# Reading a nanobody interface on HypA

A phenylalanine stands on a helix of the hydrogenase maturation factor HypA from Eubacteriales, with leucine and methionine beside it and basic residues nearby. This patch is the site for a nanobody binder. Every structure and effect described here comes from computer prediction, and none has been confirmed by experiment.

Target sequence: MHELSVTKSVLQLVIKHAEANKVSKVVGVKLEIGEMRDIVEDLMQKCFLFMARGTVAEGAAVKINVIPLTCICRDCNEVFPVDSHKGFDNLSCPKCGGINLVPYTGQEFFIKEIDVV

Starting nanobody: QVQLVESGGGLVQAGGSLRLSCAASGSLYGIALMGWYRQAPGKQRDFLAVISLGGSKVYADSVKGRFTISRDNAKNTAYLQMNSLKVEDTAVYYCAAIENTPDHGLYWGQGTQVTVSS

In silico complex, binder last:
């Protein structure tokens, strides 16, 4: 996922929210982003700084809470963390040894909070 | 200190084309983002386009399809190709850049005038 295009999308949503609620200034944006999205926080903050210039969100602080990658075992319902560098290959449930695994967390992308004045 | 110098502005007839250049110098850490804004008289500076070191690009909706941003990393130079120019494109065009540092400083060029006549 490219930080520029993602940041444009976030900024458009933030501006739309500000317009709909007649907000004149956005000072903060809190995001929750799954680890599998592979977003570099520093780069996304730079992208936002660049593109928000002249908008109601100019200078807003961008904070990212990364949601870890986990799987759930369909055989025993155990939820366990997954190393995003290794992916899902050769992965088995640590509780029961089963291989019937699906992603549980780590794919999220949403705006949790928009702070205004 | 990063210094940005724009060139390529001037007078052009509606429907015409111009290519702007922005040469960056003085960067110790590399330039993560380069892009363009413009400011018409009495208005705010408006975002136009941005390009990353890796070549990813974003455009403002108002210029998408008419303007193309590109970058020569060896020369630390960004370009804005402006086609199908309209009178409303008349503005001072500013290059902007963000250096690859934690302080997130945004650097500006001096601006170059583009005037589109009908």
């Amino acid at each position: 996922m490219h930080e520029l295009s993602v940041t444009k999308s976030v900024l458009q949503l933030v501006i739309k929210h500000a317009e709909a609620n007649k907000v004149s200034k956005v000072v903060g944006v809190k995001l929750e982003i799954g680890e599998m999205r592979d977003i570099v926080e520093d780069l996304m903050q730079k992208c936002f700084l660049f593109m928000a210039r002249g908008t109601v969100a100019e200078g807003a602080a961008v904070k990212i809470n990364v949601i870890p990658l986990t799987c759930i075992c369909r055989d025993c319902n155990e939820v366990f963390p997954v190393d995003s560098h290794k992916g899902f290959d050769n992965l088995s449930c640590p509780k029961c040894g089963g291989i019937n695994l699906v992603p549980y967390t780590g794919q999220e992308f949403f705006i949790k909070e928009i702070d205004v004045v | 200190q990063v210094q940005l110098v724009e060139s390529g502005g001037g007078l052009v007839q509606a429907g015409g084309s111009l290519r702007l250049s922005c040469a960056a110098s003085g960067s110790l850490y590399g330039i993560a983002l380069m892009g363009w804004y413009r400011q018409a008289p009495g208005k705010q500076r408006d975002f136009l386009a941005v390009i990353s070191l890796g070549g990813s690009k974003v455009y403002a909706d108002s210029v998408k399809g008419r303007f193309t941003i590109s970058r020569d990393n060896a020369k630390n130079t960004a370009y804005l190709q402006m086609n199908s120019l309209k009178v409303e494109d008349t503005a001072v065009y500013y290059c902007a850049a963000i250096e690859n540092t934690p302080d997130h400083g945004l650097y500006w060029g001096q601006g170059t005038q583009v005037t589109v006549s009908s």

Numbering runs sequentially along each chain, without an antibody scheme. Changes are always in the binder, and the residues they touch are the target's. Each design is built from the best so far, the incumbent, and compared with it.

At the start, the target's F50 is ringed by the binder's framework residues Y37 and F47 and by all three binding loops, CDR1, CDR2 and CDR3.

## Design 1

How would you describe the predicted impact of L33→M + Y59→E + A97→G on binding? L33 in CDR1 rests against the target's K46, C47 and F50, Y59 in CDR2 makes a backbone hydrogen bond with K8, and A97 in CDR3 grazes F50.

Strongly negative, most likely. M33 keeps C47 but trades K46 and F50 for L4 and L43, E59 has no steady contact, and G97 still grazes F50. Packing by the binder's V50, I98 and H104 also thins, suggesting that the whole interface loosens.

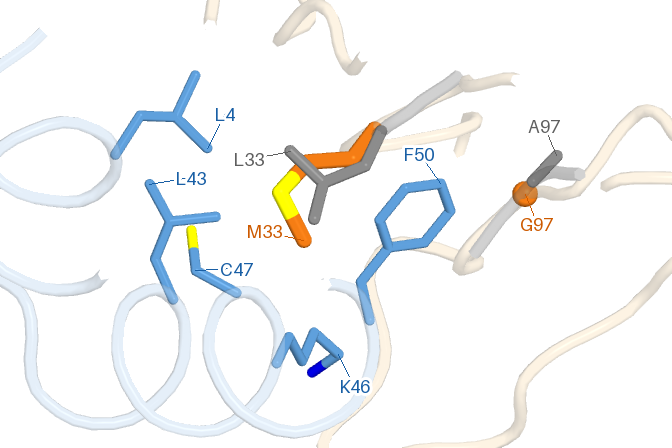
L33→M and A97→G, with old side chains in gray, new ones in orange, and target residues including K46, C47 and F50 in blue. Only one of the repeated predictions is pictured each time, with dashes for its possible hydrogen bonds; only those that persist from model to model count as bonds in the text.

## Design 2

Is G35→E + V50→L + A97→T harmful or helpful? G35 in CDR1 and A97 only brush the target's F50, while the binder's V50 in CDR2 nestles against L4, F50 and M51.

Very harmful, apparently: no reliable complex is predicted. Each change adds bulk near the aromatic ring, and glutamate adds a charge, so crowding is a plausible cause.

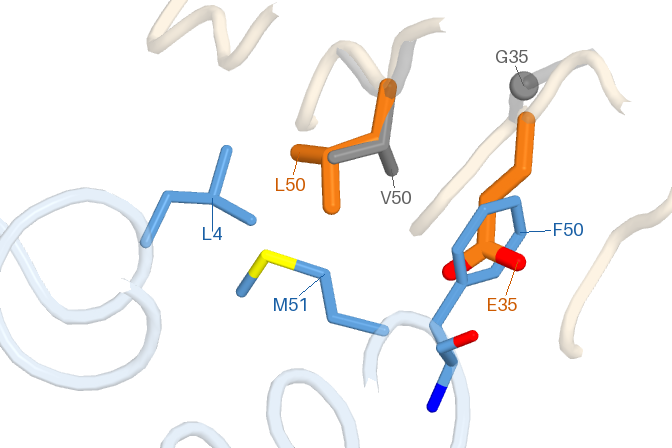
V50→L and G35→E laid onto the incumbent's pose, near the target's L4, F50 and M51.

## Design 3

Is A96→F + H104→L likely to strengthen binding? Both sit in CDR3, where A96 touches the target's F50 and H104 hydrogen-bonds to D42 and K46.

No, it probably weakens it greatly, and the model cannot place the binder with confidence. Phenylalanine may not fit in an alanine's space, and leucine cannot make histidine's side-chain hydrogen bonds.

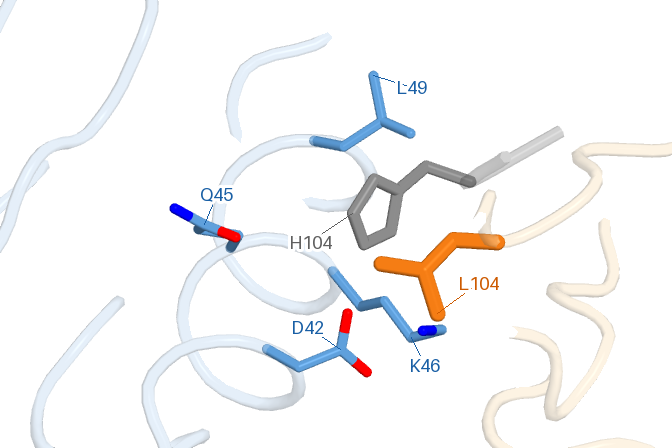
H104→L set on the incumbent's pose, beside the target's D42, K46 and L49.

## Design 4

Would S52→H + V58→E + T101→S be a step backward or forward? In CDR2, S52 skims the target's L4 and V58 lies against L4, K8 and M51. In CDR3, T101 makes a backbone hydrogen bond with K46.

A step forward in predicted binding, and this becomes the incumbent. H52 reaches M1 and L43. E58 lies along L4, S5 and K8 and forms a salt bridge with that lysine, while S101 keeps the backbone bond. The charge pair and added packing could both help, though neither is tested alone.

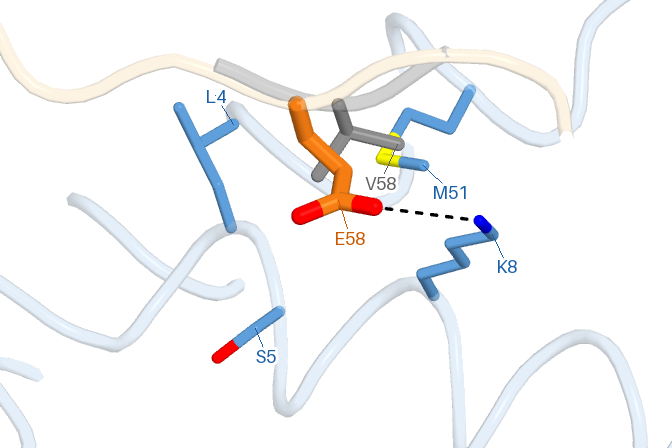
V58→E among the target's L4, S5, K8 and M51.

## Design 5

What is the predicted binding verdict on L33→P + G105→A? L33 covers the target's K46, C47 and F50, and G105 in CDR3 lightly touches L49.

Unfavorable: much weaker, with no trustworthy placement of the binder. Proline restricts the backbone and has less reach than leucine, while glycine may permit a loop shape that alanine resists.

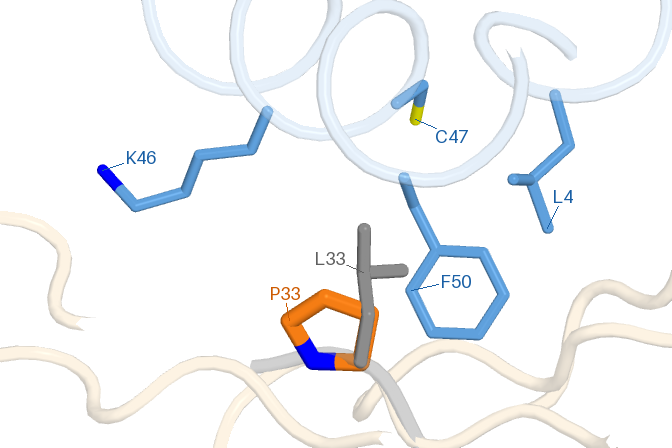
L33→P overlaid on the incumbent's pose, by the target's K46, C47 and F50.

## Design 6

Is predicted binding lower or higher after A96→I + S101→N + G105→R? Along CDR3, A96 meets the target's F50, S101 bonds through its backbone to K46, and G105 brushes L49.

Far lower, and no convincing complex emerges. Branched isoleucine may crowd F50, and arginine brings bulk and positive charge to an already basic surface.

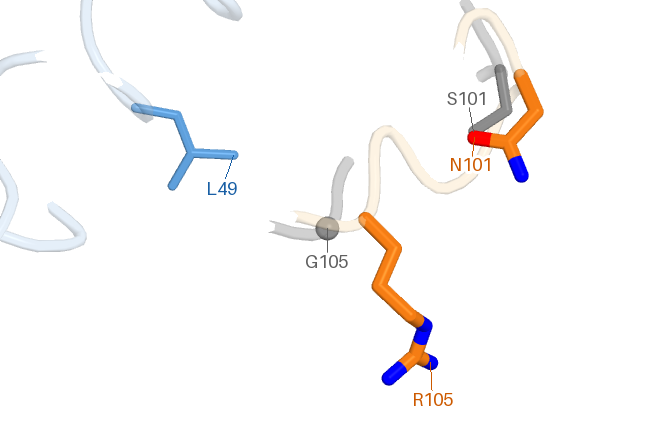
G105→R and S101→N laid onto the incumbent's pose, with the target's L49.

## Design 7

How would you describe the predicted impact of L33→N + A97→L + L106→P? L33 sits against the target's K46, C47 and F50, A97 grazes F50, and L106 in CDR3 leans on F50 and R53.

Sharply negative, most likely, with the binder's position left uncertain. Asparagine puts a polar amide on a largely nonpolar patch, and the added bulk at 97 or the proline could distort CDR3.

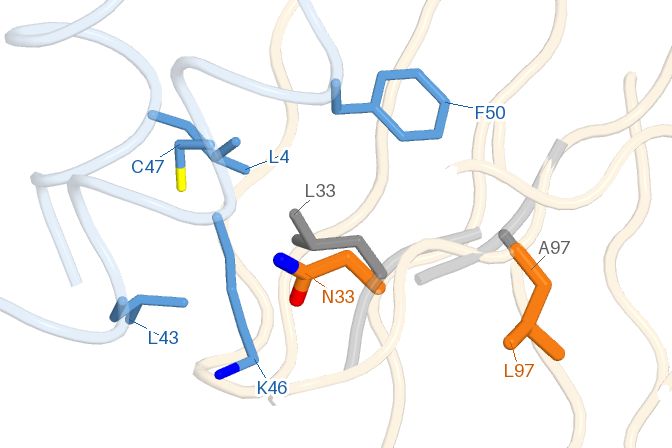
L33→N and A97→L set on the incumbent's pose, near the target's K46, C47 and F50.

## Design 8

Is G35→I + H104→G + L106→Y harmful or helpful? G35 is just within reach of the target's F50, H104 rests on K46, and L106 contacts F50 and R53.

Very harmful, apparently, as the prediction settles on no dependable arrangement. Position 35 may lack room for a large side chain, and glycine at 104 removes the packing against K46. The tyrosine's own effect cannot be read here.

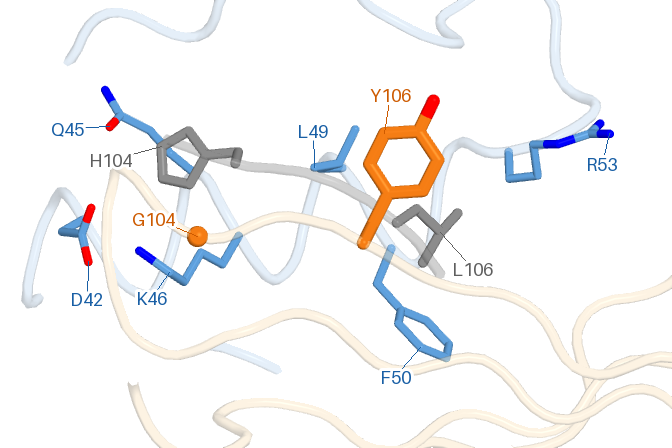
L106→Y and H104→G overlaid on the incumbent's pose, with the target's K46, F50 and R53.

## Design 9

Is L33→F + I98→V + S101→K likely to strengthen binding? L33 touches the target's K46, C47 and F50, I98 in CDR3 spans K46, L49 and F50, and S101 has its backbone bond to K46.

No, it probably weakens it. F33 keeps K46 and C47 but exchanges F50 for L4, much as methionine did. V98 and K101 retain their predecessors' contacts, and the binder's E58 picks up M51. Poorer coverage of F50, or a new lysine near K46, may explain the decline.

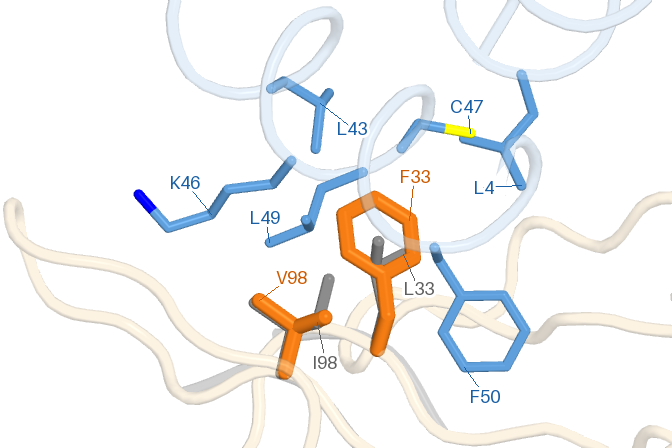
L33→F and I98→V against the target's L4, K46, C47, L49 and F50.

## Design 10

Would S56→D + H104→D be a step backward or forward? S56 in CDR2 touches the target's M1, and H104 lies against K46.

A step forward in modelled binding, and both changes are kept. D56 contacts L4, while D104 touches K46 and L49 and forms a salt bridge with K46. That pairing plausibly outweighs the repulsion from the target's nearby D42, although the two changes are not separated.

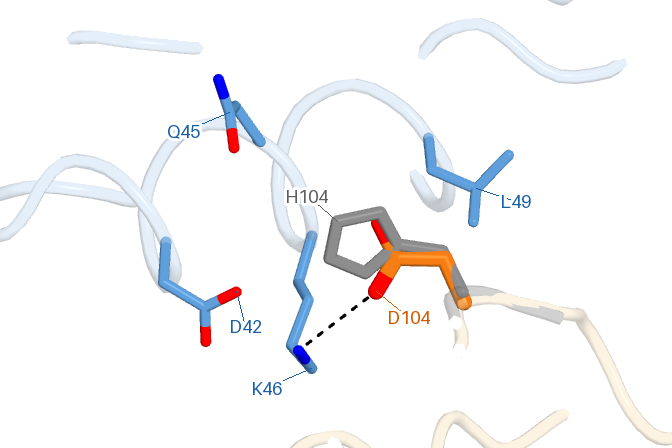
H104→D beside the target's D42, K46 and L49.

## Design 11

What is the predicted binding verdict on D56→S + E58→L + G105→V? D56 touches the target's L4, E58 runs along L4 and S5 and pairs with K8, and G105 skims L49.

Unfavorable: far weaker, without a credible docked structure. Leucine cannot form the salt bridge, but the earlier valine at 58 docked without one. Replacing G105, which has accompanied a collapse each time, may therefore matter more.

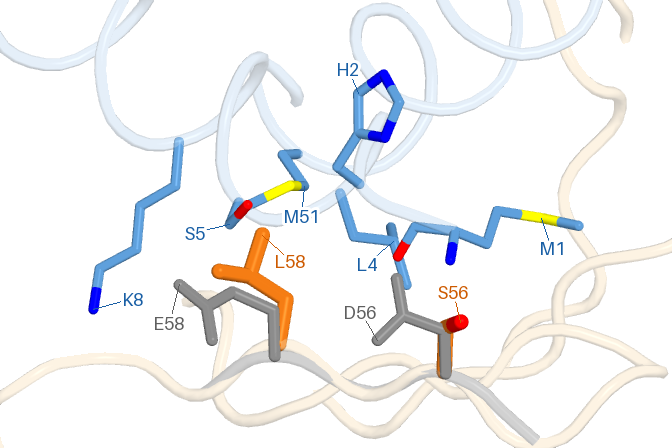
E58→L and D56→S laid onto the incumbent's pose, near the target's M1, L4 and K8.

## Design 12

Is predicted binding lower or higher after K57→T? This CDR2 lysine makes only glancing contact with the target's L4.

Neither; it is essentially the same, and the incumbent stays. Threonine touches L4 just as lightly, so this side chain seems to contribute little to the interface.

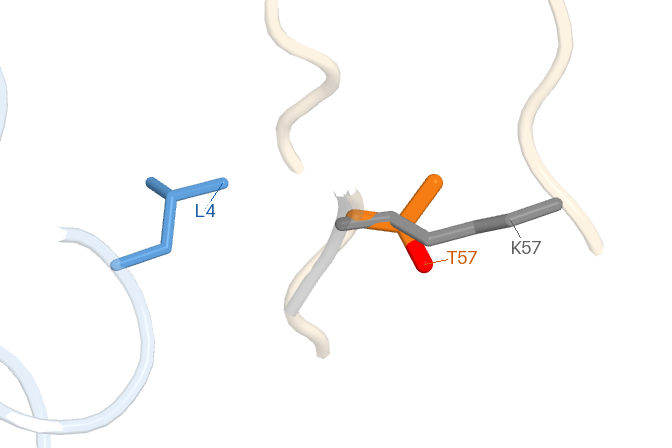
K57→T next to the target's L4.

## Design 13

How would you describe the predicted impact of A96→T? The alanine sits at the base of CDR3, against the target's F50.

Positive, most likely, and this becomes the incumbent. T96 keeps F50 and also touches and hydrogen-bonds to R53. The binder's Y37 gains hydrogen bonds to the backbone of M51 and R53, although L106 loses F50. This lone change earns the credit, probably because threonine offers a hydroxyl while being smaller than phenylalanine or isoleucine.

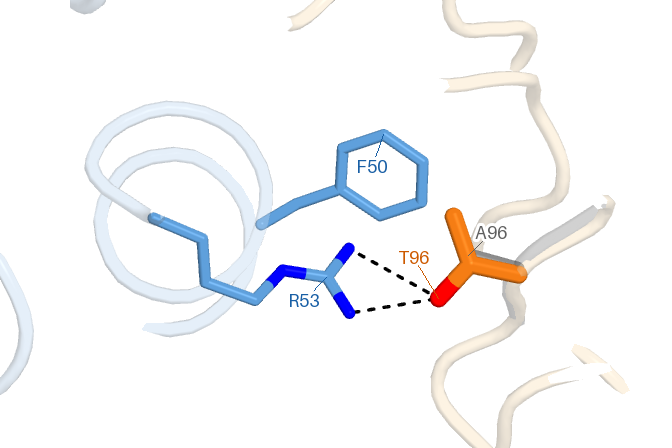
A96→T with the target's F50 and R53.

## Design 14

Is D56→G + S101→N + L106→Y harmful or helpful? In the incumbent, D56 touches the target's M1, S101 bonds through its backbone to K46, and L106 rests on R53.

Neither, apparently, so the incumbent stands. G56 only brushes M1 and L4, N101 preserves the backbone bond, and Y106 reaches L49 as well as R53. Unless opposing effects cancel, these changes are tolerated, which points to their companions as the trouble in designs 6 and 8.

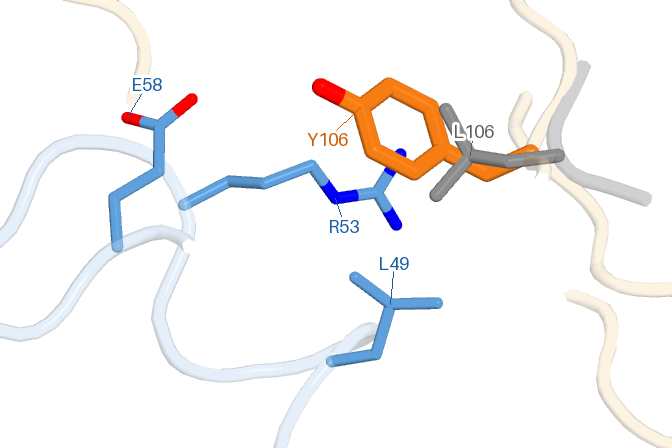
L106→Y alongside the target's L49 and R53.

## Design 15

Is V50→G + D104→W + L106→S likely to strengthen binding? The binder's V50 fits against the target's L4, F50 and M51, D104 pairs with K46, and L106 leans on R53.

No, it probably weakens it greatly. G50 hardly reaches L4 and F50, W104 lies across Q45, K46 and L49 without a salt bridge, and S106 hydrogen-bonds to R53. The binder's Y37 stops packing against F50, and its I98 and S101 let go of K46. A hollowed core and a lost charge pair probably outweigh the new contacts.

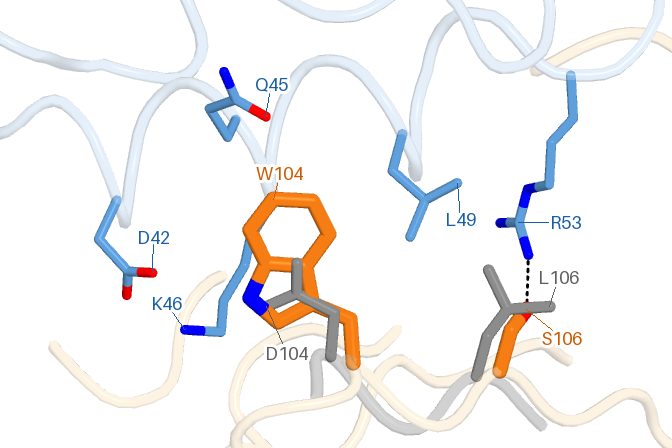
D104→W and L106→S near the target's Q45, K46, L49 and R53.

## Design 16

Would A97→D + D104→M be a step backward or forward? A97 grazes the target's F50, and D104 forms the salt bridge with K46.

A long step backward: predicted binding falls, and no reliable pose remains. Methionine gives up the charge pair, while aspartate may place an unpartnered charge near the hydrophobic core.

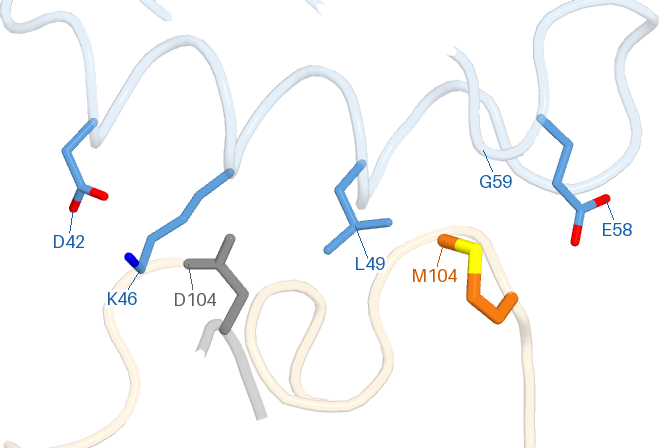
D104→M overlaid on the incumbent's pose, by the target's D42, K46 and L49.

## Design 17

What is the predicted binding verdict on M34→F + Y59→E + D104→N? M34 in CDR1 brushes the target's F50, Y59 bonds through its backbone to K8, and D104 pairs with K46.

Unfavorable: much weaker. F34 still only brushes F50, and E59 loses the backbone bond, as in design 1. N104 touches L49 and hydrogen-bonds to K46 but carries no charge. The binder's Y37 also loses its bonds to M51 and R53, so weakened polar anchoring is a likely cause.

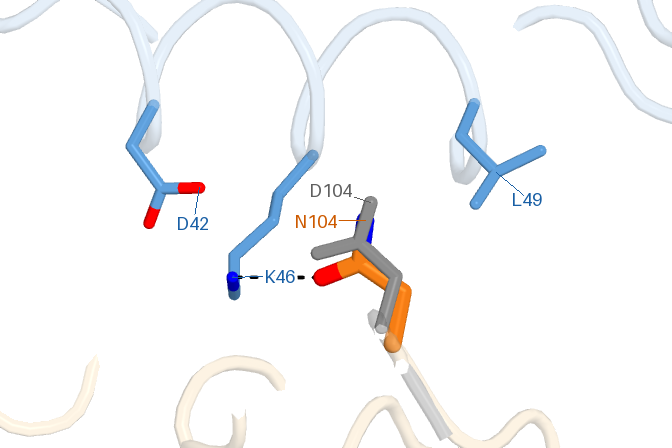
D104→N beside the target's D42, K46 and L49.

## Design 18

Is predicted binding lower or higher after E58→T + T96→M + L106→K? E58 pairs with the target's K8, T96 touches F50 and hydrogen-bonds to R53, and L106 rests on R53.

Far lower, with no confidently placed complex. Threonine cannot form the salt bridge, methionine is longer and lacks the hydroxyl, and lysine may repel R53. Any of these could contribute.

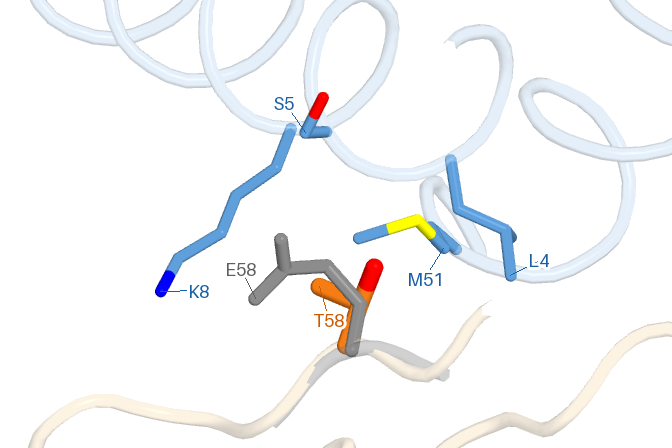
E58→T set on the incumbent's pose, among the target's L4, S5, K8 and M51.

## The best design and what the target favors

Design 13 is the best overall, carrying S52→H + S56→D + V58→E + A96→T + T101→S + H104→D. Its interface is modelled with confidence, and its predicted binding is far better than the starting nanobody's.

Final nanobody: QVQLVESGGGLVQAGGSLRLSCAASGSLYGIALMGWYRQAPGKQRDFLAVIHLGGDKEYADSVKGRFTISRDNAKNTAYLQMNSLKVEDTAVYYCTAIENSPDDGLYWGQGTQVTVSS

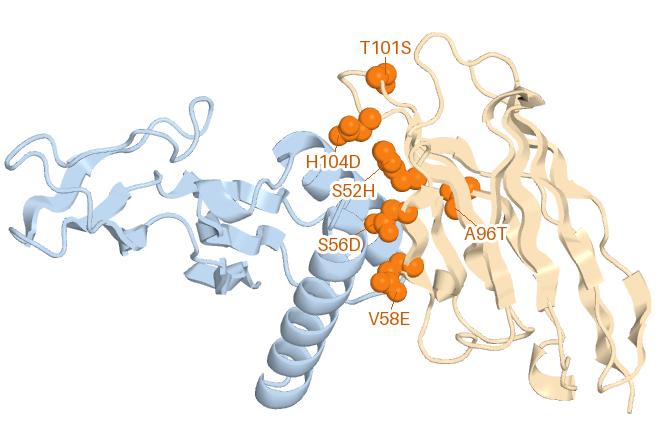
The final complex, with the target in pale blue, the binder in pale orange, and side chains that differ from the start as orange spheres.

The predictions favor a snug hydrophobic collar around the target's F50, formed by the binder's L33, Y37, F47, V50 and I98. At binder position 96 they favor a small hydroxyl-bearing residue that touches F50 and hydrogen-bonds to R53.

At the rim, they favor acidic side chains facing the target's lysines: the binder's E58 and D61 for K8, and D104 for K46. The binder's Y59 and S101 add backbone bonds to those same lysines, and its H52 covers the target's M1 and L43. Binder positions 56, 57, 101 and 106 appear to allow some variety.

The predictions discourage replacing the binder's L33, V50, A97 or G105, adding bulk at 35 or 96, putting glutamate at 59, and removing the charges at 58 or 104. These warnings come from changes made in groups, so each is an inference about its position.